# Editing an antibody against a DUF3791 protein

The target was a DUF3791 domain-containing protein from Lentisphaerota, possibly a single domain of it, and the binder was an antibody Fv. However plausible they look, all structures and binding effects here were computed, never measured.

Target: MEKKTESEEKLLFTSFCIEEYKAQHGLTGEDVVKLFEKYGVTDYLMAGFDVLHTLGRKMILADIDKFIETRRRKK

Starting design: VH: QVQLKESGPGLVQPSQTLSLTCTVSGFSLTESDVNWVRQATGRGLEWMGGVEYDGSTDYNSALKSRLTITRDTSKSQVFLKMHSLQSEDTATYYCARNDTSFWLLENTLDAWGQGTTVTVSS VL: DIQMTQSPASLSASLGETVTIECRASEDISDLLAWYQQKPGKSPQLLIYNTFLHGTGVPSRFSGSGSGTQYSLKINSLQSEDVASYFCQHSYTDVLTFGGGTKLELK

The two are predicted to dock like this:
Amino acid sequence: MEKKTESEEKLLFTSFCIEEYKAQHGLTGEDVVKLFEKYGVTDYLMAGFDVLHTLGRKMILADIDKFIETRRRKK
Amino acid sequence: QVQLKESGPGLVQPSQTLSLTCTVSGFSLTESDVNWVRQATGRGLEWMGGVEYDGSTDYNSALKSRLTITRDTSKSQVFLKMHSLQSEDTATYYCARNDTSFWLLENTLDAWGQGTTVTVSS
Amino acid sequence: DIQMTQSPASLSASLGETVTIECRASEDISDLLAWYQQKPGKSPQLLIYNTFLHGTGVPSRFSGSGSGTQYSLKINSLQSEDVASYFCQHSYTDVLTFGGGTKLELK
């Protein structure tokens, strides 16, 4: 019971982030999923759920942008 | 409704100066970069230079000595001036936007004008 | 100073076929690679950016892949409106460089 509820909350949060990121940047859902998987965003959101889900929409989307930027391969 | 439209003379004589105007609408020049790209008939695309949202300019090193890009943000216009035209400068000239609001779009050209053809004839 | 080499320079394919266009950068560009489509007599249009992200309204039959110095554009189930020239462009630096282009024609 408790385990399923926590898992559901993390899934809902991750889905919320995907939908809001998609809307913010005019991407398809498939592209957002690929982007999040490529740079480890999904794992980041799940692992940081306790803190990250308390952020407002604008703040979490900016945090995701920063997370991806720091993980992007650079020369 | 992002739009860019190039305008200027279609025919210019060798050694003269080309002056082109890009008129934009649907976005602010203080929030996006605007670039000039040209294409000779049947050839590839050549980036010429651009003006960034903060007014900074970047130029293709091959053209830098004779090229000036400026803007008037209050008129939503970007200008290209290129001196000492030669027949090799005959091309279609495009202006194109780089939307700076999404960092993954940085240095990409997400909206293009229709282009204006410039012929340099003797 | 990053050079983009594109291949093939031209290709012909039939409706419904899958085609692939290659683009190679002279140095690692960290997935910062865009593709443009230019239909005959028209301006270029952004097709793909960051290797695999679709520009606005771009059909899913277009897909991009690659990493490092080697990138590809794939067109599944070729349609007549896909007759165009295709250009790659690195977005890694403020000096934009395009590939030489690939002209796609129907057989």
């Amino acid at each position: 019971m408790e385990k399923k509820t926590e898992s559901e909350e993390k899934l809902l949060f991750t889905s919320f982030c995907i939908e809001e990121y998609k809307a913010q940047h005019g991407l398809t859902g498939e592209d957002v999923v690929k982007l999040f998987e490529k740079y480890g965003v999904t794992d980041y959101l799940m692992a940081g759920f306790d803190v990250l889900h308390t952020l407002g929409r604008k703040m979490i989307l900016a945090d995701i942008d920063k997370f991806i930027e720091t993980r992007r391969r650079k020369k | 409704q992002v739009q860019l439209k190039e305008s200027g003379p279609g025919l210019v004589q060798p050694s003269q100066t080309l002056s082109l105007t890009c008129t934009v609408s649907g976005f602010s020049l203080t929030e996006s970069d605007v670039n000039w790209v040209r294409q000779a008939t049947g050839r590839g695309l050549e980036w010429m230079g651009g003006v960034e949202y903060d007014g900074s300019t970047d130029y293709n090193s091959a053209l830098k000595s004779r090229l000036t890009i400026t803007r008037d943000t209050s008129k939503s216009q970007v200008f290209l001036k290129m001196h000492s035209l030669q027949s090799e400068d005959t091309a279609t000239y495009y202006c194109a936007r780089n939307d700076t609001s999404f960092w993954l779009l940085e240095n990409t050209l997400d909206a293009w004008g229709q282009g204006t053809t410039v012929t340099v004839s003797s | 100073d990053i050079q983009m080499t594109q291949s093939p320079a031209s290709l012909s394919a039939s409706l419904g076929e899958t085609v692939t266009i290659e683009c190679r950068a002279s140095e690692d560009i960290s997935d910062l690679l865009a593709w443009y489509q230019q239909k005959p007599g028209k301006s270029p249009q952004l097709l793909i950016y960051n290797t695999f992200l679709h520009g606005t309204g771009v059909p899913s039959r277009f897909s991009g892949s690659g990493s490092g110095t080697q990138y590809s554009l794939k067109i599944n189930s070729l349609q007549s409106e896909d007759v165009a020239s295709y250009f790659c462009q690195h977005s890694y630096t403020d000096v934009l460089t395009f590939g030489g282009g690939t002209k796609l024609e129907l057989k």

Numbering runs sequentially along each chain, and binder residues are labelled heavy or light.

The starting design sat against the target's helices and adjoining loops. In CDR-H3, heavy F102 rested on target Y21, H25 and L27, heavy W103 lay across target D65, I68, E69 and R72, and heavy L104 met target L35. In CDR-L1, light D31 formed a salt bridge with target K38, and light L32 touched target R72. In CDR-L2, light F52 covered target K34, L35 and K38, light L53 leaned on target L27 and D31, and light H54 hydrogen-bonded to target D31.

## Variant 1

Relative to the starting design, light D31->G with light L32->V seemed to disfavor the modelled complex. Glycine gave up the salt bridge to target K38, while valine still reached target R72, as heavy L104 now did too. The missing charge pair was the likelier cost, though the edits were not separated.

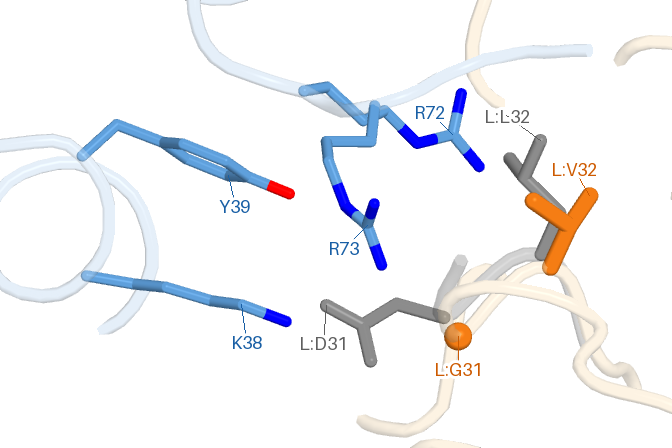
Light D31->G and L32->V near target K38, Y39, R72 and R73, with old side chains gray, new ones orange and target residues blue. Each close-up shows one of several predicted models, with close polar atoms joined by dashes; the text counts only contacts that most of the models share.

## Variant 2

The edits were light E27->Y and light D31->Q, and the predicted hold on the target was far looser. The model could not place this variant reliably, leaving no contacts to read. Light E27 had made no lasting contact, but neutral glutamine could not reproduce light D31's salt bridge to target K38, which may have contributed.

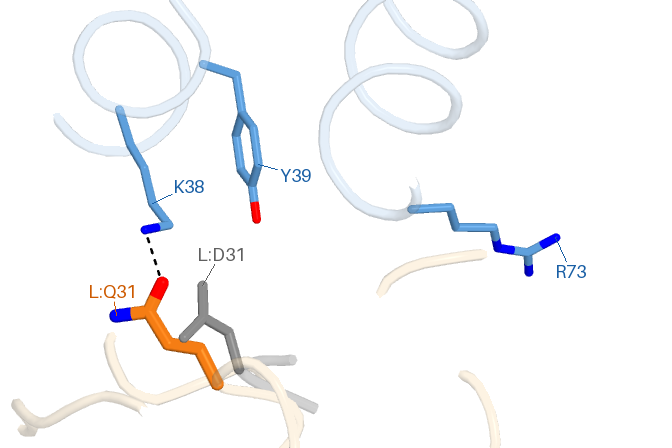
Light D31->Q with target K38, Y39 and R73.

## Variant 3

Heavy W103->P with light S30->D behaved as an improved binder in the model. Tryptophan's broad contact, including a hydrogen bond to target D65, gave way to proline resting on target E69, with a backbone hydrogen bond to target R72. Light D30 only grazed target R72 and R73, though its charge plausibly suited them. Either edit could have helped, and both entered the working design.

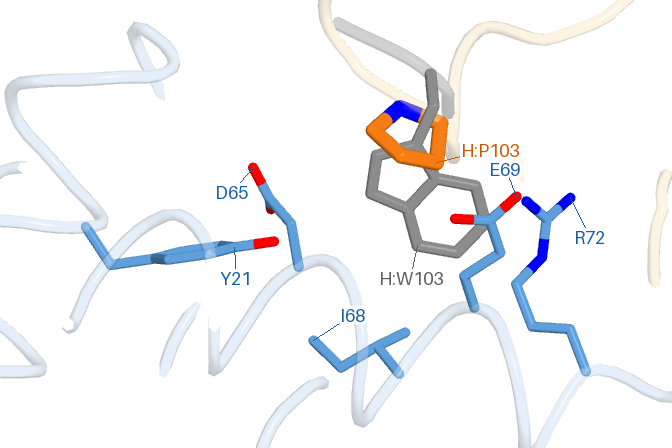
Heavy W103->P with target Y21, D65, I68, E69 and R72.

## Variant 4

After heavy P103->F and light Y49->R, predicted binding moved downward from the working design. Phenylalanine regained contact with target D65, I68 and R72 and kept the backbone bond. Light R49, in the framework, brushed target L27 as tyrosine had, but light L53 lost its contact there. Covering more surface with an aromatic ring evidently did not guarantee a gain.

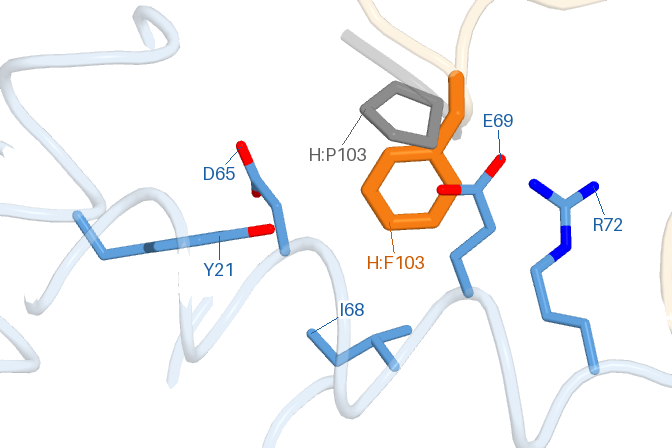
Heavy P103->F with target Y21, D65, I68, E69 and R72.

## Variant 5

The variant carrying heavy F102->Y and light F52->M lost a great deal of predicted affinity. No dependable binding arrangement emerged. Tyrosine added a hydroxyl to the ring that had met target Y21 and H25, while flexible methionine replaced the flat ring on target K34, L35 and K38. Either could have unsettled the fit.

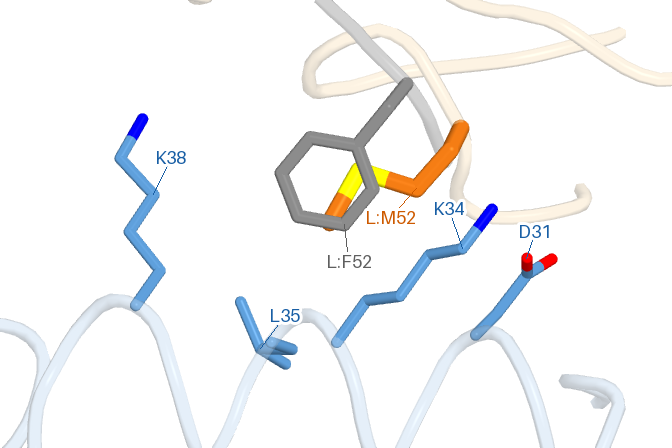
Light F52->M with target D31, K34, L35 and K38.

## Variant 6

Heavy P103->V with heavy N107->Y appeared to favor the computed complex, and both edits joined the working design. Valine kept proline's contact with target E69 and its backbone bond to target R72, suggesting that a compact side chain sufficed. Heavy Y107, like the asparagine before it, had no persistent target contact. The contacts left this gain unexplained.

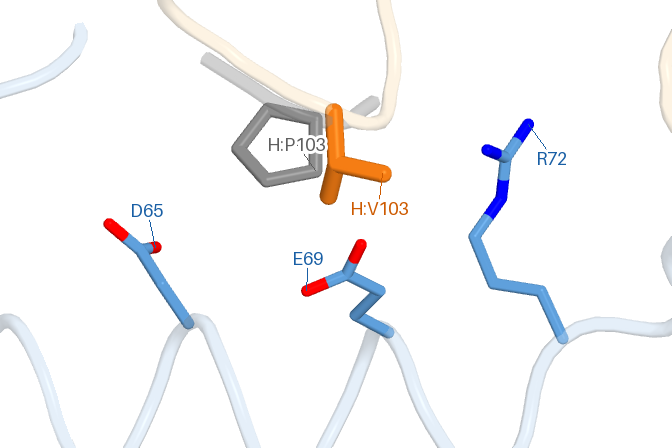
Heavy P103->V with target D65, E69 and R72.

## Variant 7

With heavy F102->L and light L32->I, the modelled grip loosened. Leucine kept target H25 but lost target Y21. Light I32 settled against target R72 and K74, and heavy Y107, light D30 and light S91 also picked up contacts on that terminal stretch. These additions, on a probably mobile tail, apparently did not make up for the cost.

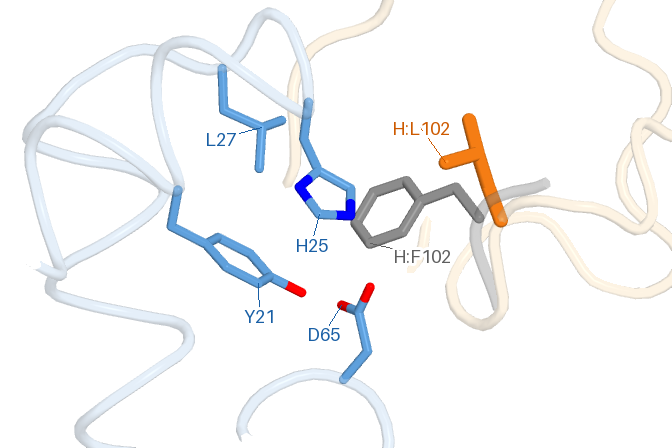
Heavy F102->L with target Y21, H25, L27 and D65.

## Variant 8

Light F52->I with light L53->R gave a severely compromised binder in the prediction. The antibody sat differently, and isoleucine held none of the ring's contacts with target K34, L35 and K38. Arginine traded leucine's packing on target L27 and D31 for a salt bridge to target D31, seemingly poor compensation for the lost nonpolar contact.

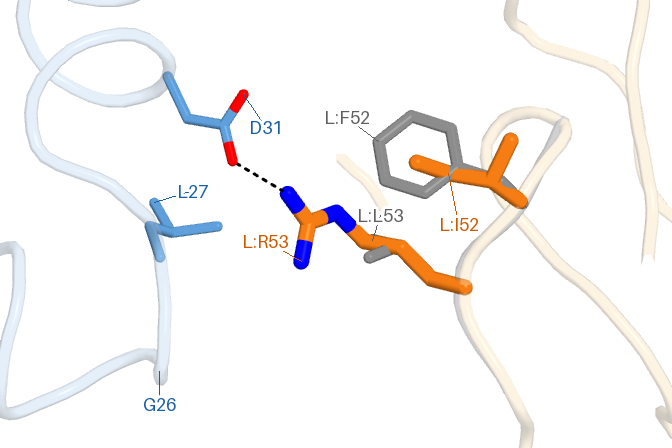
Light L53->R and F52->I with target G26, L27 and D31, the old binder laid onto the new pose.

## Variant 9

Per the model, light L32->N and light F52->G sent binding sharply downward. Asparagine gained a hydrogen bond to target R72, but heavy V103 lost its backbone bond and heavy E106 its salt bridge to that arginine. Glycine left target K34, L35 and K38 without the ring and only skimmed target D31. Removing that nonpolar cover probably did much of the damage.

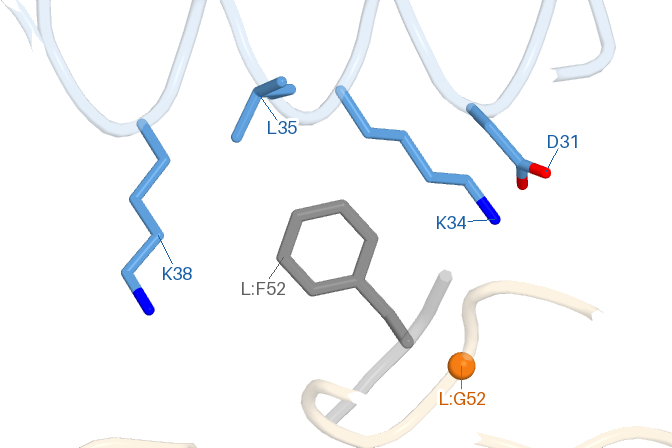
Light F52->G with target D31, K34, L35 and K38.

## Variant 10

The variant with heavy F102->N and light G55->K gained predicted affinity and became the working design. Asparagine hydrogen-bonded to target H25, and heavy L104 took over the ring's packing on target Y21 and H25. Heavy V103 reached target D65, while heavy V103, L104 and E106 let go of target R72. Light K55 made no stable contact. A reseated CDR-H3 was a plausible explanation, although neither edit was tested alone.

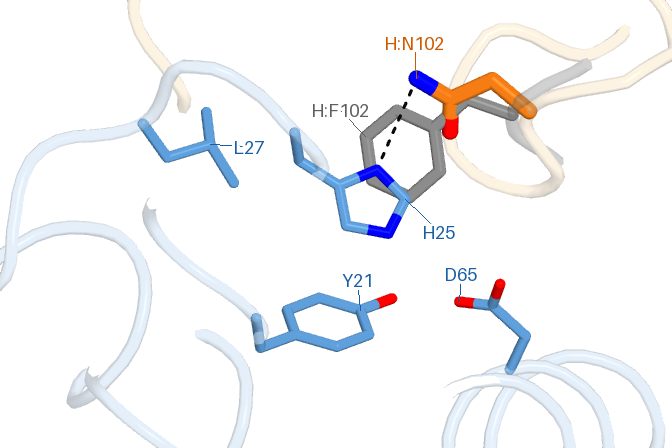
Heavy F102->N with target Y21, H25, L27 and D65.

## Variant 11

Heavy L104->I with heavy E106->I seemed to work against the predicted complex. Heavy I104 kept target H25 and gained a backbone bond to target R72, but lost target Y21 and L35, perhaps because isoleucine branches closer to the backbone. Heavy I106 surrendered glutamate's salt bridge to target R73, and heavy Y107, light L32 and light S91 lost that arginine too.

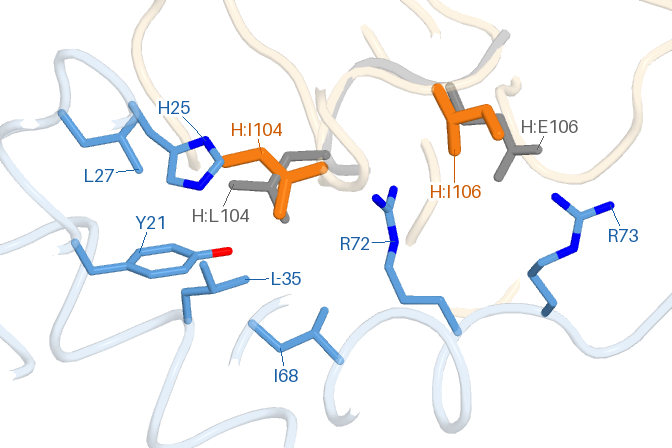
Heavy L104->I and E106->I with target Y21, H25, L27, L35, I68, R72 and R73.

## Variant 12

Under heavy E106->D and light T56->F, the computed hold was neither appreciably tighter nor looser. Aspartate preserved the salt bridge to target R73 and added a backbone hydrogen bond, suggesting that charge mattered more than length. Light F56 lay against target G26, whose backbone threonine had hydrogen-bonded. Neither edit was carried forward.

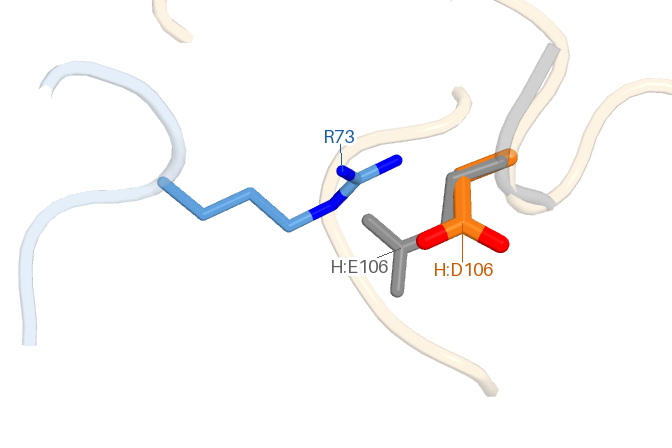
Heavy E106->D with target R73.

## Variant 13

Heavy N102->Y with light D31->R behaved as a much poorer binder in the model, which found no trustworthy placement. Arginine put a positive charge where aspartate had paired with target K38, so repulsion was a reasonable suspect. Tyrosine also returned bulk to the spot where asparagine had bonded to target H25.

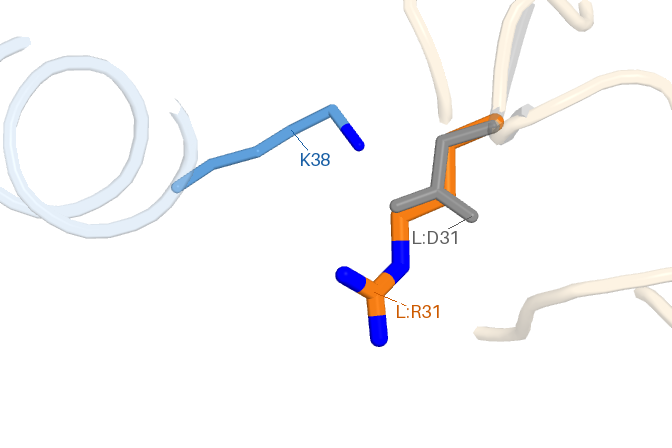
Light D31->R with target K38, the variant laid onto the earlier design's pose.

## Variant 14

Following light D30->Q and light N50->Y, predicted binding fell steeply. Glutamine exchanged a salt bridge to target K38 and a bond to target R73's backbone for a hydrogen bond to target R72. Tyrosine kept asparagine's bond to target R72 and pressed on target L35 and Y39. Heavy V103, L104 and E106 lost packing on target E69, L35 and R73 respectively, so the new ring may have crowded CDR-H3 aside.

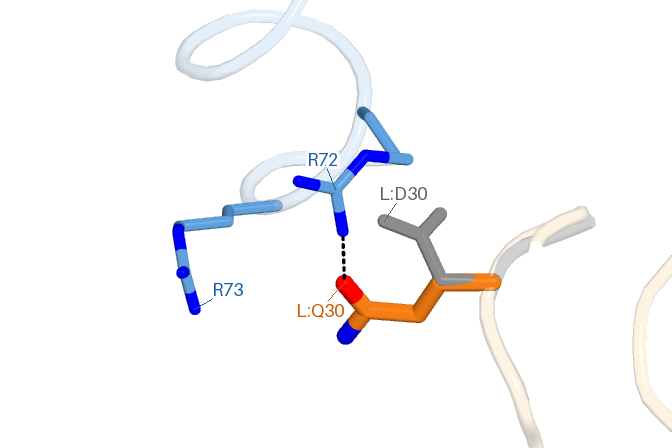
Light D30->Q with target R72 and R73, the old binder laid onto the new pose.

## Variant 15

The variant with heavy N102->S and light F52->I lost much of its modelled affinity. Serine preserved the hydrogen bond to target H25, and heavy V103 regained its backbone bond to target R72. Isoleucine, however, reached only target K34, abandoning target L35 and K38, which made it the likelier cause.

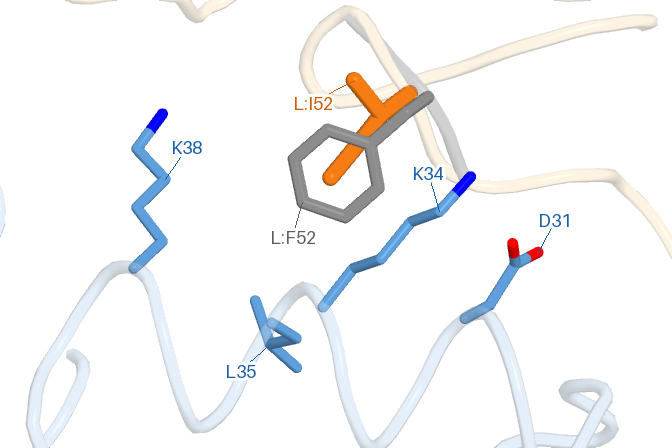
Light F52->I with target D31, K34, L35 and K38.

## Variant 16

Light D28->Y with light F52->L appeared to disfavor the predicted complex strongly. Light D28 had only brushed target K75, and tyrosine found no lasting partner. Leucine, like isoleucine just before, held target K34 but missed target L35 and K38. Being hydrophobic was apparently not enough without the ring's breadth.

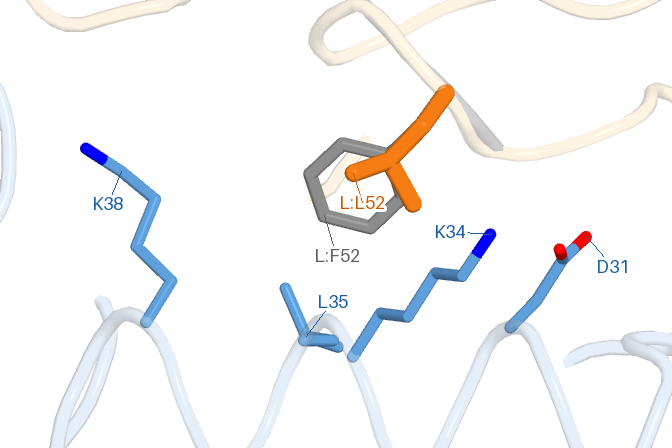
Light F52->L with target D31, K34, L35 and K38.

## What this target wants

The best design was variant 10, predicted to bind far better than the start, with a confidently modelled interface. Its accumulated edits were heavy F102->N, W103->V and N107->Y, and light S30->D and G55->K.

Final design: VH: QVQLKESGPGLVQPSQTLSLTCTVSGFSLTESDVNWVRQATGRGLEWMGGVEYDGSTDYNSALKSRLTITRDTSKSQVFLKMHSLQSEDTATYYCARNDTSNVLLEYTLDAWGQGTTVTVSS VL: DIQMTQSPASLSASLGETVTIECRASEDIDDLLAWYQQKPGKSPQLLIYNTFLHKTGVPSRFSGSGSGTQYSLKINSLQSEDVASYFCQHSYTDVLTFGGGTKLELK

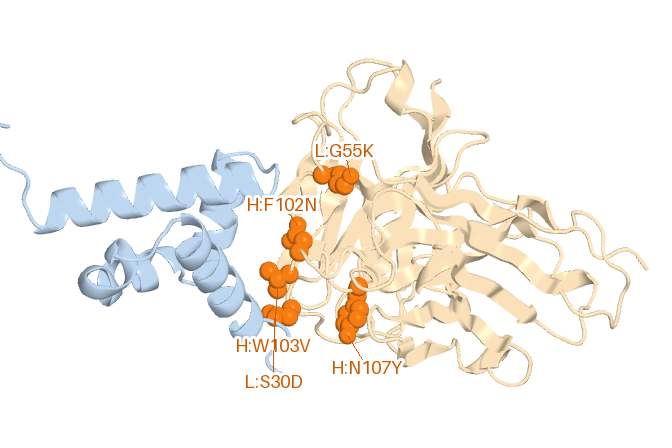
The whole final complex, target pale blue and binder pale orange, with side chains that differ from the start as orange spheres.

Because edits came in pairs, the preferences at single positions are inferences. The predictions most consistently favored phenylalanine at light 52, spanning target K34, L35 and K38. Beside it, light L53 supplied nonpolar packing and light H54 hydrogen-bonded to target D31.

They also favored acids facing the target's basic residues: aspartates at light 30 and 31 for target K38, and glutamate or aspartate at heavy 106 for target R73. Heavy Y107 and light L32, S91 and Y92 gathered around that arginine as well.

In CDR-H3, the favored arrangement was small, polar asparagine at heavy 102 for target H25, compact valine at heavy 103 against target D65 and E69, and leucine at heavy 104 across target Y21, H25 and L35.

The predictions argued against giving up the ring at light 52, neutralizing or reversing those acids, and placing tyrosine at heavy 102 or light 50. Extra contacts with the target's tail did not rescue designs that had lost packing on its helices.